# Fitting an antibody Fv to a Rhizobium integrase

The binder covered a patch of loops and strands on an integrase from Rhizobium, possibly a single domain of that protein. The surface mixed aromatic and proline side chains with aspartates and arginines.

Target sequence: MSNPLTWRDDIYRRLAKSGAVDVGAVYPPKAGGRLWRWRIWLTASGTKAEGTSGTEAEAQRRVEERFQQFLTAASLSPSGSD

Starting Fv: VH: QVQLQQSGPGLVKPSGTLSLTCAVSGASINSQDYYSWVRQSPGRGLEWIGGIEVDDPALYSPSLKSRVTMSVDQPKNQFSLHLTSVTAADTAVYYCARIETGSDYWGQGTLVTVSS VL: DIQLTQSPSSLSVSVGDRVTITCRASQAIGNYLAWYQQKPGKAPKLLLYAASSLASGVPSRFSGSGSGTDFTLTISSLQPEDFATYYCQHAYSNFFFGGGTKVEIK

Every structure and outcome here reflects a computed view of the interface, not a laboratory measurement. Numbering is sequential along each chain and follows no antibody scheme. Binder residues are marked heavy or light, and all others belong to the target. Each candidate was made from the best design so far, the baseline, and its edits were dropped unless it became the new baseline.

## The aromatic contacts and heavy CDR2

The first candidate had isoleucine in place of heavy Gly102, tyrosine in place of light Ser53 and leucine in place of light Ser93. The glycine had grazed Asp10 and Ile11, light Ser53 had brushed Asp9, and light Ser93 had rested on Lys30. With these edits adopted, the target was expected to be held far more weakly. No reliable pose emerged, though three larger side chains may have crowded the interface.

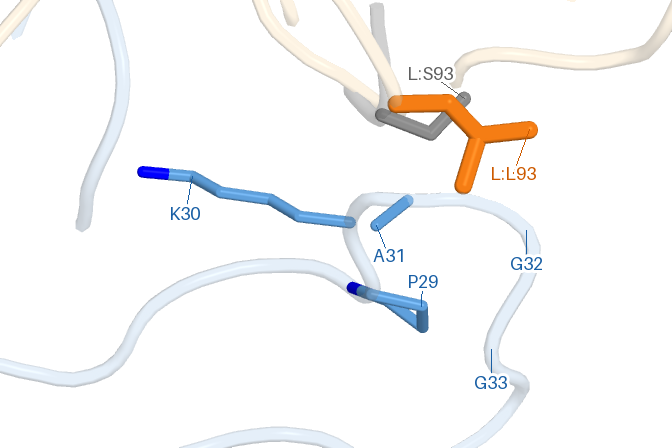
Leucine (orange) in place of light Ser93 (gray), with target Pro29, Lys30 and Ala31 in blue. In every panel, a dashed line is a polar contact in that particular model; the description keeps to bonds found in a majority of the models.

Next came phenylalanine in place of heavy Tyr34, with lysine, arginine and threonine in place of light Tyr32, Tyr49 and Ser93. Heavy Tyr34 had touched Tyr12, while light Tyr32 had lain against Tyr12, Arg13, Arg14, Pro28 and Trp36. Light Tyr49 had covered Asp9 through Ile11, and the serine had met Lys30. When introduced, these edits severely impaired predicted binding. The pose was uncertain, but trading a well-packed ring for a positive charge beside arginines was a plausible cause.

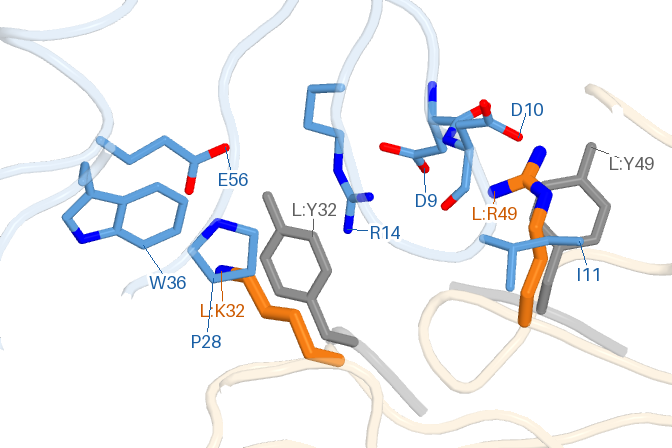
Lysine and arginine in place of light Tyr32 and Tyr49, overlaid on the earlier pose near target Asp10, Ile11, Arg14 and Trp36.

Another candidate put tyrosine in place of heavy Glu53, and serine, lysine and methionine in place of light Tyr32, Tyr92 and Phe95. The glutamate had paired with Arg13 and Arg39, hydrogen-bonded to Tyr12 and touched Tyr27. The three rings had together covered Tyr12 through Arg14, Pro28, Pro29 and Trp36. Checked in silico, this looked like a major downgrade. Without a dependable pose, lost charge pairing and lost packing were both suspects.

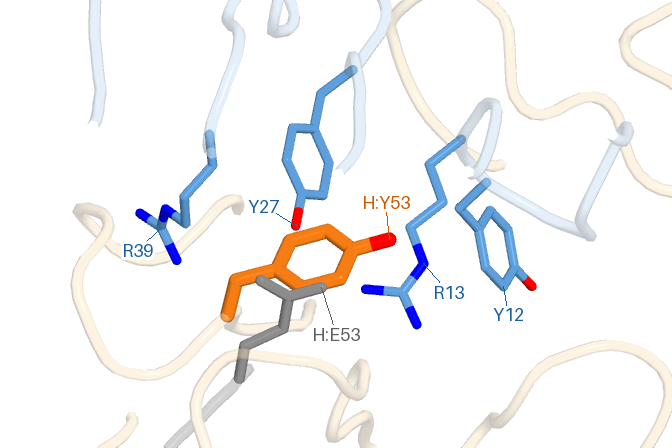
Tyrosine in place of heavy Glu53, near target Tyr12, Arg13, Tyr27 and Arg39.

Isoleucine in place of that same heavy Glu53 came with asparagine in place of light Tyr49, the framework residue over Asp9 through Ile11. The pair weakened modelled binding. Isoleucine touched Tyr12 and Tyr27 but made no salt bridges, and asparagine retained only Asp10 and Ile11. New hydrogen bonds elsewhere, to Glu56 and Asp9, apparently did not compensate.

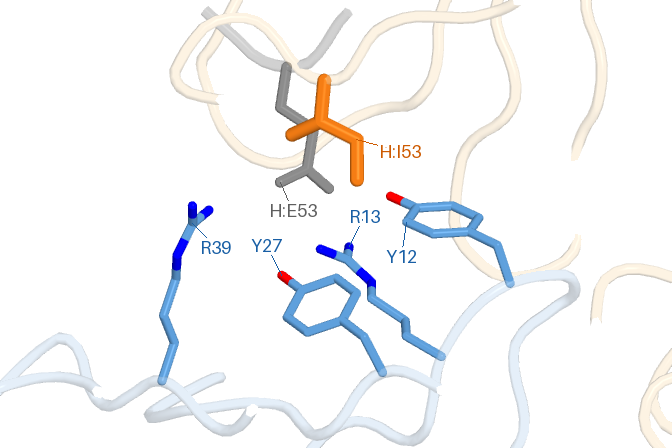
Isoleucine in place of heavy Glu53, among target Tyr12, Arg13, Tyr27 and Arg39.

## The light chain and the proline loop

The next edits were asparagine in place of heavy Ser31, which had no steady contact, phenylalanine in place of the broadly packed light Tyr32, and glycine in place of light Ser93, beside Lys30. This variant's predicted binding was stronger than the baseline's, and it became the new baseline.

Phenylalanine kept the tyrosine's packing, suggesting that the hydroxyl was dispensable. Heavy Asn31 gained a backbone hydrogen bond with Arg39, and light Gly93 bonded backbone to backbone with Pro29, perhaps helped by glycine's flexibility. Heavy CDR3 gained hydrogen bonds, while heavy Glu53 lost its bonds to Tyr12 and Arg13. No single edit could take the credit.

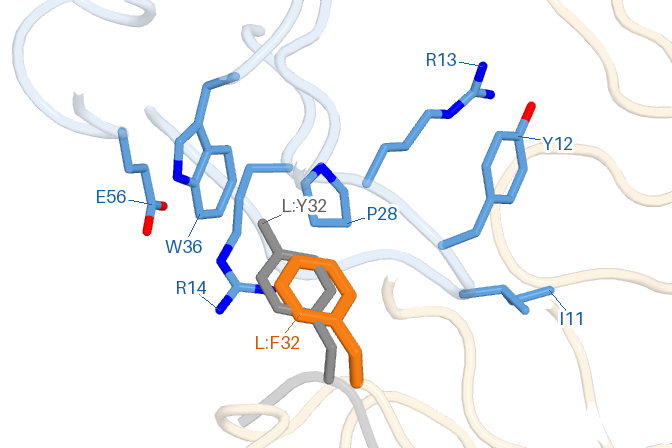
Phenylalanine in place of light Tyr32, against target Tyr12, Arg13, Arg14, Pro28 and Trp36.

Aspartates in place of heavy Glu53 and Glu100 were then combined with proline in place of light Phe32 and lysine in place of light Tyr92. Heavy Glu53 had paired with Arg37 in this baseline, and heavy Glu100 had skimmed Asp10, Ile11 and Arg13. Both rings had met Pro28 among other partners. Relative to the baseline, the computed association was much weaker. No trustworthy pose resulted, and removing both rings may have stripped away too much packing.

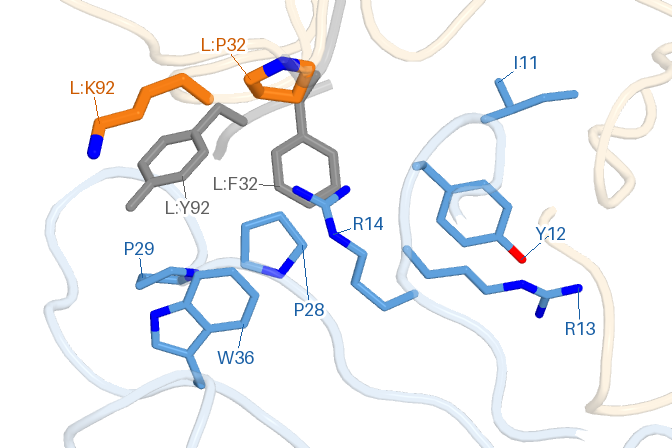
Proline and lysine in place of light Phe32 and Tyr92, overlaid on the earlier pose near target Tyr12, Pro28, Pro29 and Trp36.

Glutamate in place of heavy Asp33, marginally touching Tyr12 and Arg13, accompanied tryptophan, serine and glutamate in place of light Tyr49, Tyr92 and Gly93. Light Tyr49 had covered Asp10 and Ile11, and the other two had held the proline loop. Adopting this set was predicted to loosen the grip greatly. Tryptophan covered Asp9 through Ile11, but light Ser92 and Glu93 hardly reached the target, so the lost proline contacts seemed the likelier problem.

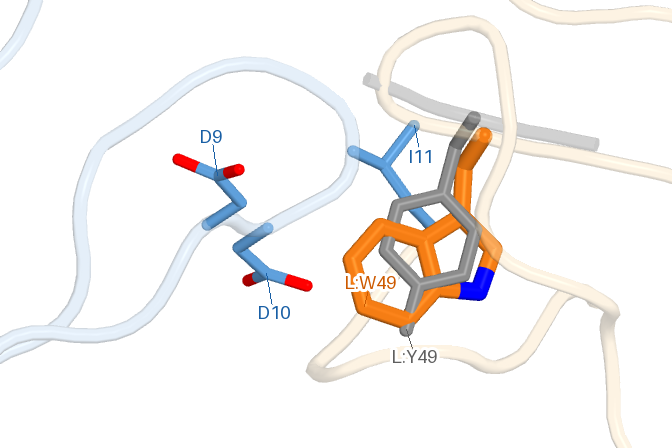
Tryptophan in place of light Tyr49, over target Asp9, Asp10 and Ile11.

## Heavy CDR3 and the target's aspartates

One candidate paired arginine in place of heavy Thr101 with aspartate in place of light Asn94. The threonine had hydrogen-bonded to Arg13 and Asp22 and touched Leu15, while the asparagine had only brushed Ala31. Once introduced, the edits had essentially no effect on predicted binding, and the baseline stayed. Arginine kept Leu15 and formed a salt bridge with Asp22, but light Gly93 lost its Pro29 bond. Gains and losses may have cancelled.

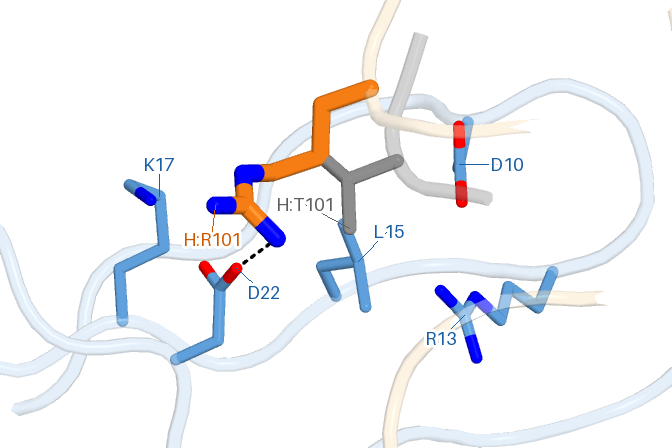
Arginine in place of heavy Thr101, near target Arg13, Leu15 and Asp22.

Glutamine in place of light Asn31 was tried with histidine in place of light Ala50. The asparagine had hydrogen-bonded to Asp9 and Arg14, and the alanine had sat against Asp9. In silico, this looked like a steep downgrade. Histidine bonded to Asp9, but glutamine found no steady partner and heavy Thr101 lost its bonds to Arg13 and Asp22. This corner probably had little room for longer side chains.

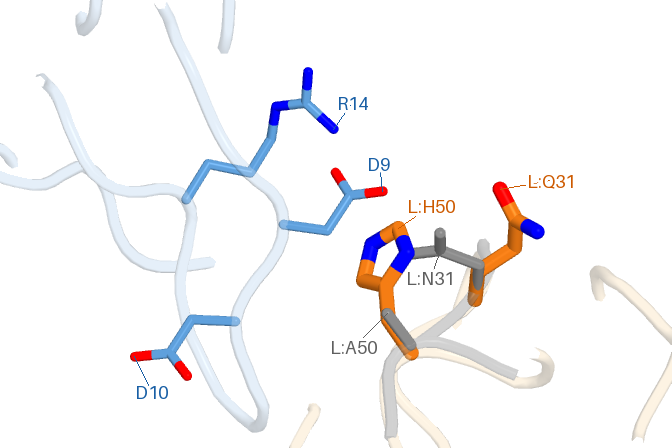
Histidine and glutamine in place of light Ala50 and Asn31, beside target Asp9, Asp10 and Arg14.

Next were glycine and phenylalanine in place of heavy Asp56 and Gly102, with tyrosine and aspartate in place of light Ala50 and Gly93. Heavy Asp56 had paired with Arg37 and Arg39, the alanine had touched Asp9, and the glycines had made backbone bonds to Asp10 and Pro29, respectively. These edits sharply weakened modelled binding. No credible pose was found, although enlarging three small contact residues could have prevented a close approach.

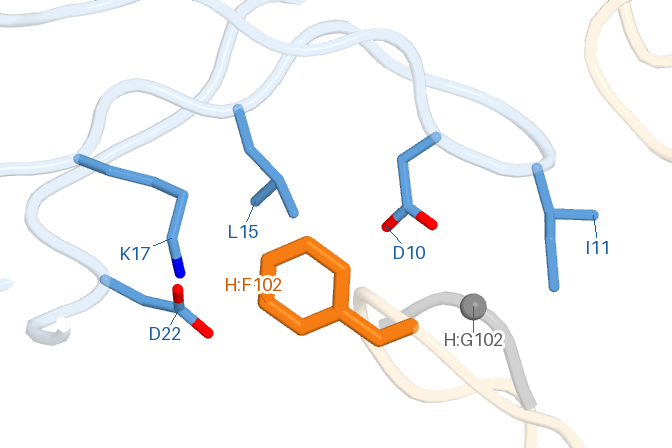
Phenylalanine in place of heavy Gly102, overlaid on the earlier pose near target Asp10, Ile11 and Leu15.

Leucine and arginine in place of heavy Glu100 and Gly102, both beside Asp10, came with aspartate in place of light Tyr92, which had rested on Pro28 and Pro29. This variant's computed binding fell far below the baseline's. Leucine remained peripheral, and arginine kept the backbone bond but sat near the like-charged Lys17. Aspartate scarcely met the prolines, and the Pro29 bond disappeared. Repulsion and lost packing may both have contributed.

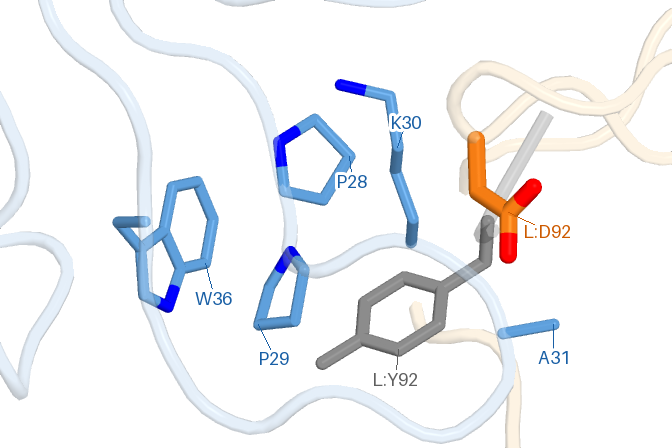
Aspartate in place of light Tyr92, near target Pro28, Pro29, Lys30 and Trp36.

## The Arg39 strand and the rim

Threonine in place of heavy Asp56 was paired with serine in place of light Ala91, a Tyr12 contact. The aspartate had bridged to Arg37 and Arg39 but also lain near the like-charged Glu50. Relative to the baseline, the edits strengthened the predicted association, and both were carried forward.

Threonine leaned on Arg39, serine kept Tyr12, and heavy Glu53 gained bonds to Tyr12, Arg13 and Tyr27. Relief of repulsion with Glu50 might have helped, but neither edit was tested alone.

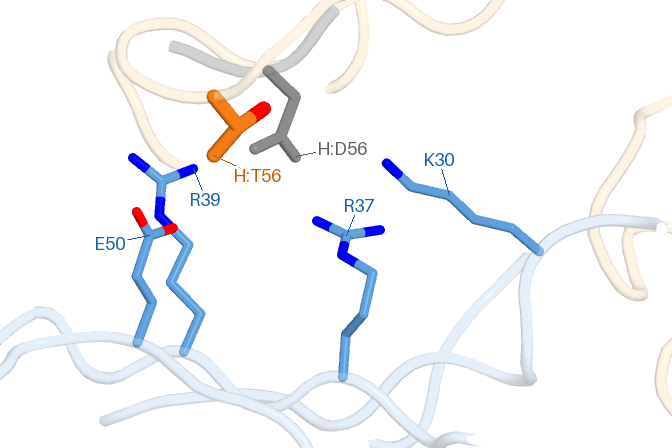
Threonine in place of heavy Asp56, near target Arg37, Arg39 and Glu50.

The following candidate had leucine and alanine in place of heavy Glu100 and Gly102, both now just grazing Asp10 and Ile11, plus leucine in place of light Ala50, against Asp9. With these adopted, the target was expected to be held much less tightly. There was no reliable pose to explain why, though crowding at the two small residues would fit the earlier results.

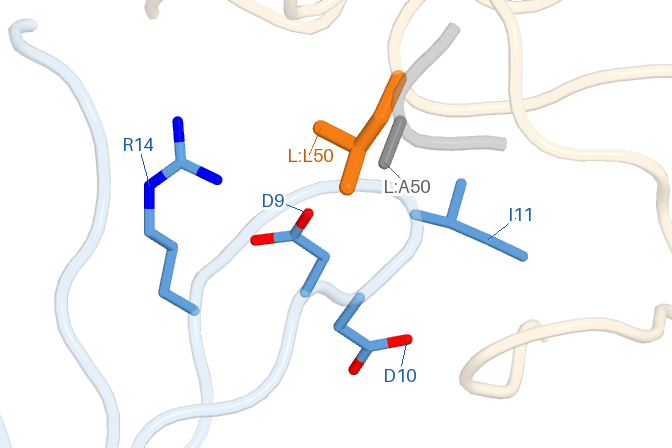
Leucine in place of light Ala50, beside target Asp9, Asp10, Ile11 and Arg14.

Aspartate in place of heavy Asn31, which had backbone bonds with Arg39 and Trp41, joined phenylalanine in place of light Tyr92 on the prolines. When introduced, they impaired predicted binding. Aspartate gained a salt bridge with Lys48 but lost the Trp41 bond, and heavy Thr56 slipped off Arg39. Phenylalanine kept the prolines and added Trp36. These mixed changes did not clearly explain the decline.

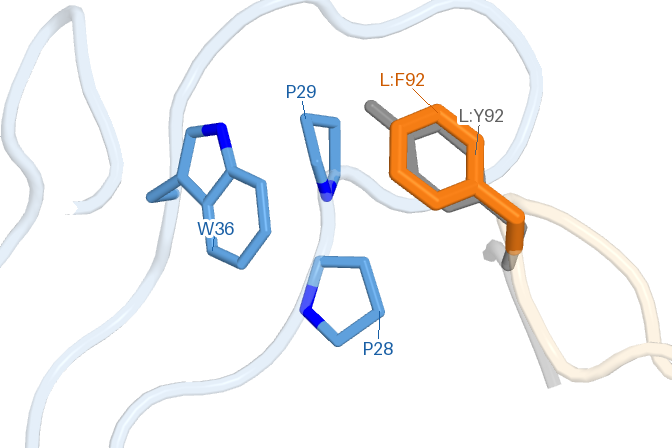
Phenylalanine in place of light Tyr92, against target Pro28, Pro29 and Trp36.

Serine, glycine and alanine in place of heavy Asp33, Asp55 and Ser103 came with leucine in place of light Gly30. Heavy Asp33 had brushed Tyr12, heavy Asp55 had skimmed Arg39 and Glu50, and heavy Ser103 had grazed Ile11. Light Gly30 had no steady partner. Checked in silico, this looked like an upgrade, and it became the baseline.

Leucine reached Trp36, while the heavy positions stayed marginal. The added packing or the removal of an acid near Glu50 could have been responsible.

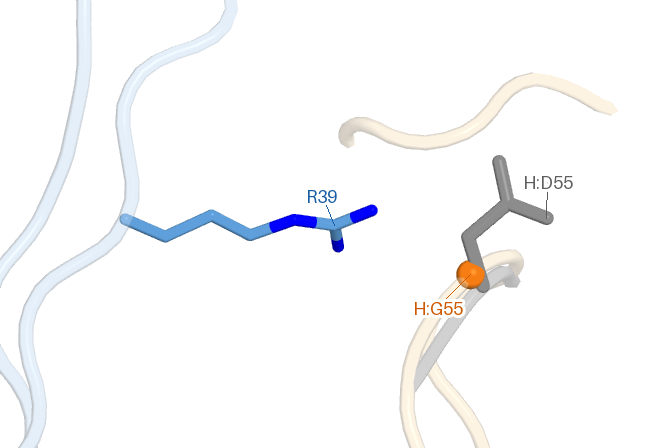
Glycine in place of heavy Asp55, near target Arg39.

## Around Ile11, Tyr12 and Leu15

Valines in place of heavy Thr56 and Thr101 were tried with proline in place of heavy Ala103. The first threonine had touched Arg39, the second had met Leu15 and hydrogen-bonded to Asp22, and the alanine had grazed Ile11. The edits weakened computed binding. Heavy Val56 kept Arg39, but heavy Val101 could not bond to Asp22, proline made no steady contact, and heavy Gly102 lost its Asp10 bond. Those missing polar contacts were the likely cost.

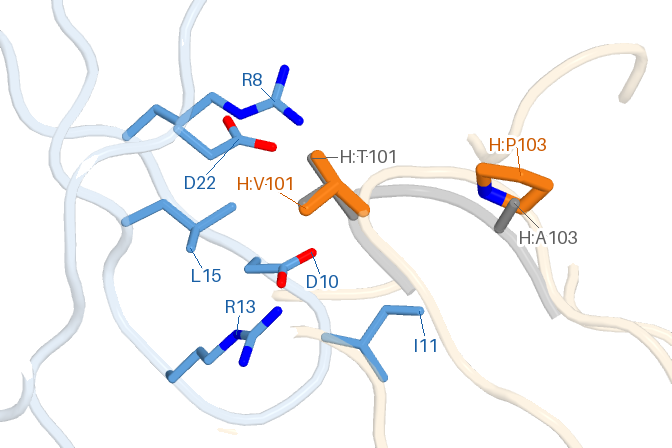
Valine and proline in place of heavy Thr101 and Ala103, near target Asp10, Ile11, Leu15 and Asp22.

Arginine and histidine in place of heavy Ile99 and Gly102 accompanied phenylalanine and arginine in place of light Leu30 and Ser91. The isoleucine had covered Ile11 and Tyr12, the glycine had bonded to Asp10, the leucine had met Trp36, and the serine had touched Tyr12. This variant's predicted binding was far weaker than the baseline's. Light Arg91 still lay on Tyr12, but the other three made little or no contact, suggesting that the larger groups fitted poorly.

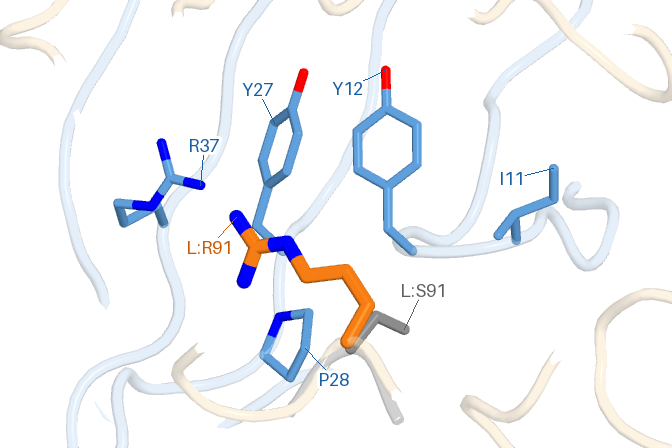
Arginine in place of light Ser91, near target Ile11, Tyr12, Tyr27 and Arg37.

Valine in place of heavy Tyr34 was combined with glutamate and histidine in place of light Phe32 and Ala50. Both rings had pressed on Tyr12, and the alanine on Asp9. Relative to the baseline, the modelled association weakened greatly. No dependable pose emerged, but the result fitted earlier losses from removing rings or enlarging light Ala50.

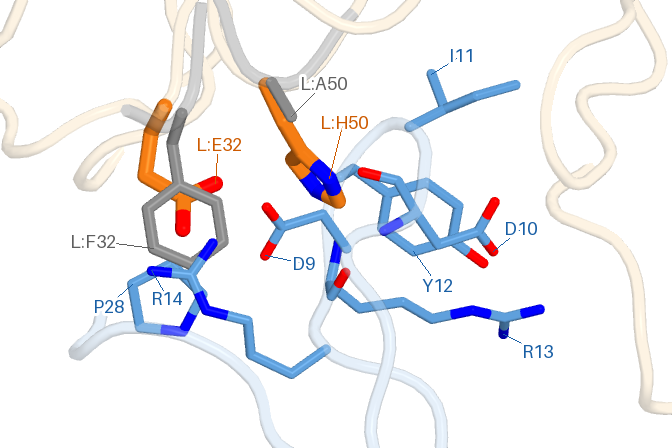
Glutamate and histidine in place of light Phe32 and Ala50, overlaid on the earlier pose near target Asp9, Tyr12, Arg14 and Pro28.

## The whole interface

The best design overall carried heavy Asn31, Ser33, Gly55, Thr56 and Ala103, with light Leu30, Phe32, Ser91 and Gly93. It was predicted to bind far better than the start, with a confidently modelled interface.

Final Fv: VH: QVQLQQSGPGLVKPSGTLSLTCAVSGASINNQSYYSWVRQSPGRGLEWIGGIEVGTPALYSPSLKSRVTMSVDQPKNQFSLHLTSVTAADTAVYYCARIETGADYWGQGTLVTVSS VL: DIQLTQSPSSLSVSVGDRVTITCRASQAILNFLAWYQQKPGKAPKLLLYAASSLASGVPSRFSGSGSGTDFTLTISSLQPEDFATYYCQHSYGNFFFGGGTKVEIK

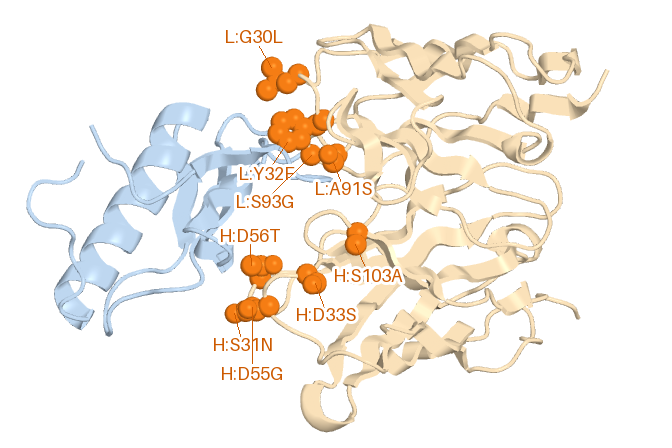
The final complex, with the target pale blue, the binder pale orange and side chains that differ from the start as orange spheres.

The predictions favored surrounding Ile11 and Tyr12 with hydrophobic and aromatic groups: heavy Tyr34 and Ile99, and light Phe32, Leu46, Tyr49 and Phe95. They also favored light Tyr92 and Gly93 on the proline loop, and light Leu30 against Trp36. The preferred polar partners were heavy Glu53 for Arg13 and Arg39, light Asn31 for Asp9 and Arg14, and threonine or arginine at heavy 101 for Asp22. Neutral heavy Asn31 and Thr56 suited the region around Arg39.

Because edits always came in groups, these preferences remain inferences. The predictions argued against enlarging heavy Gly102 or light Ala50, removing the rings at light 32 or 92, replacing heavy Glu53, or putting arginines around Tyr12. They favored keeping that center intact and making modest edits around its rim.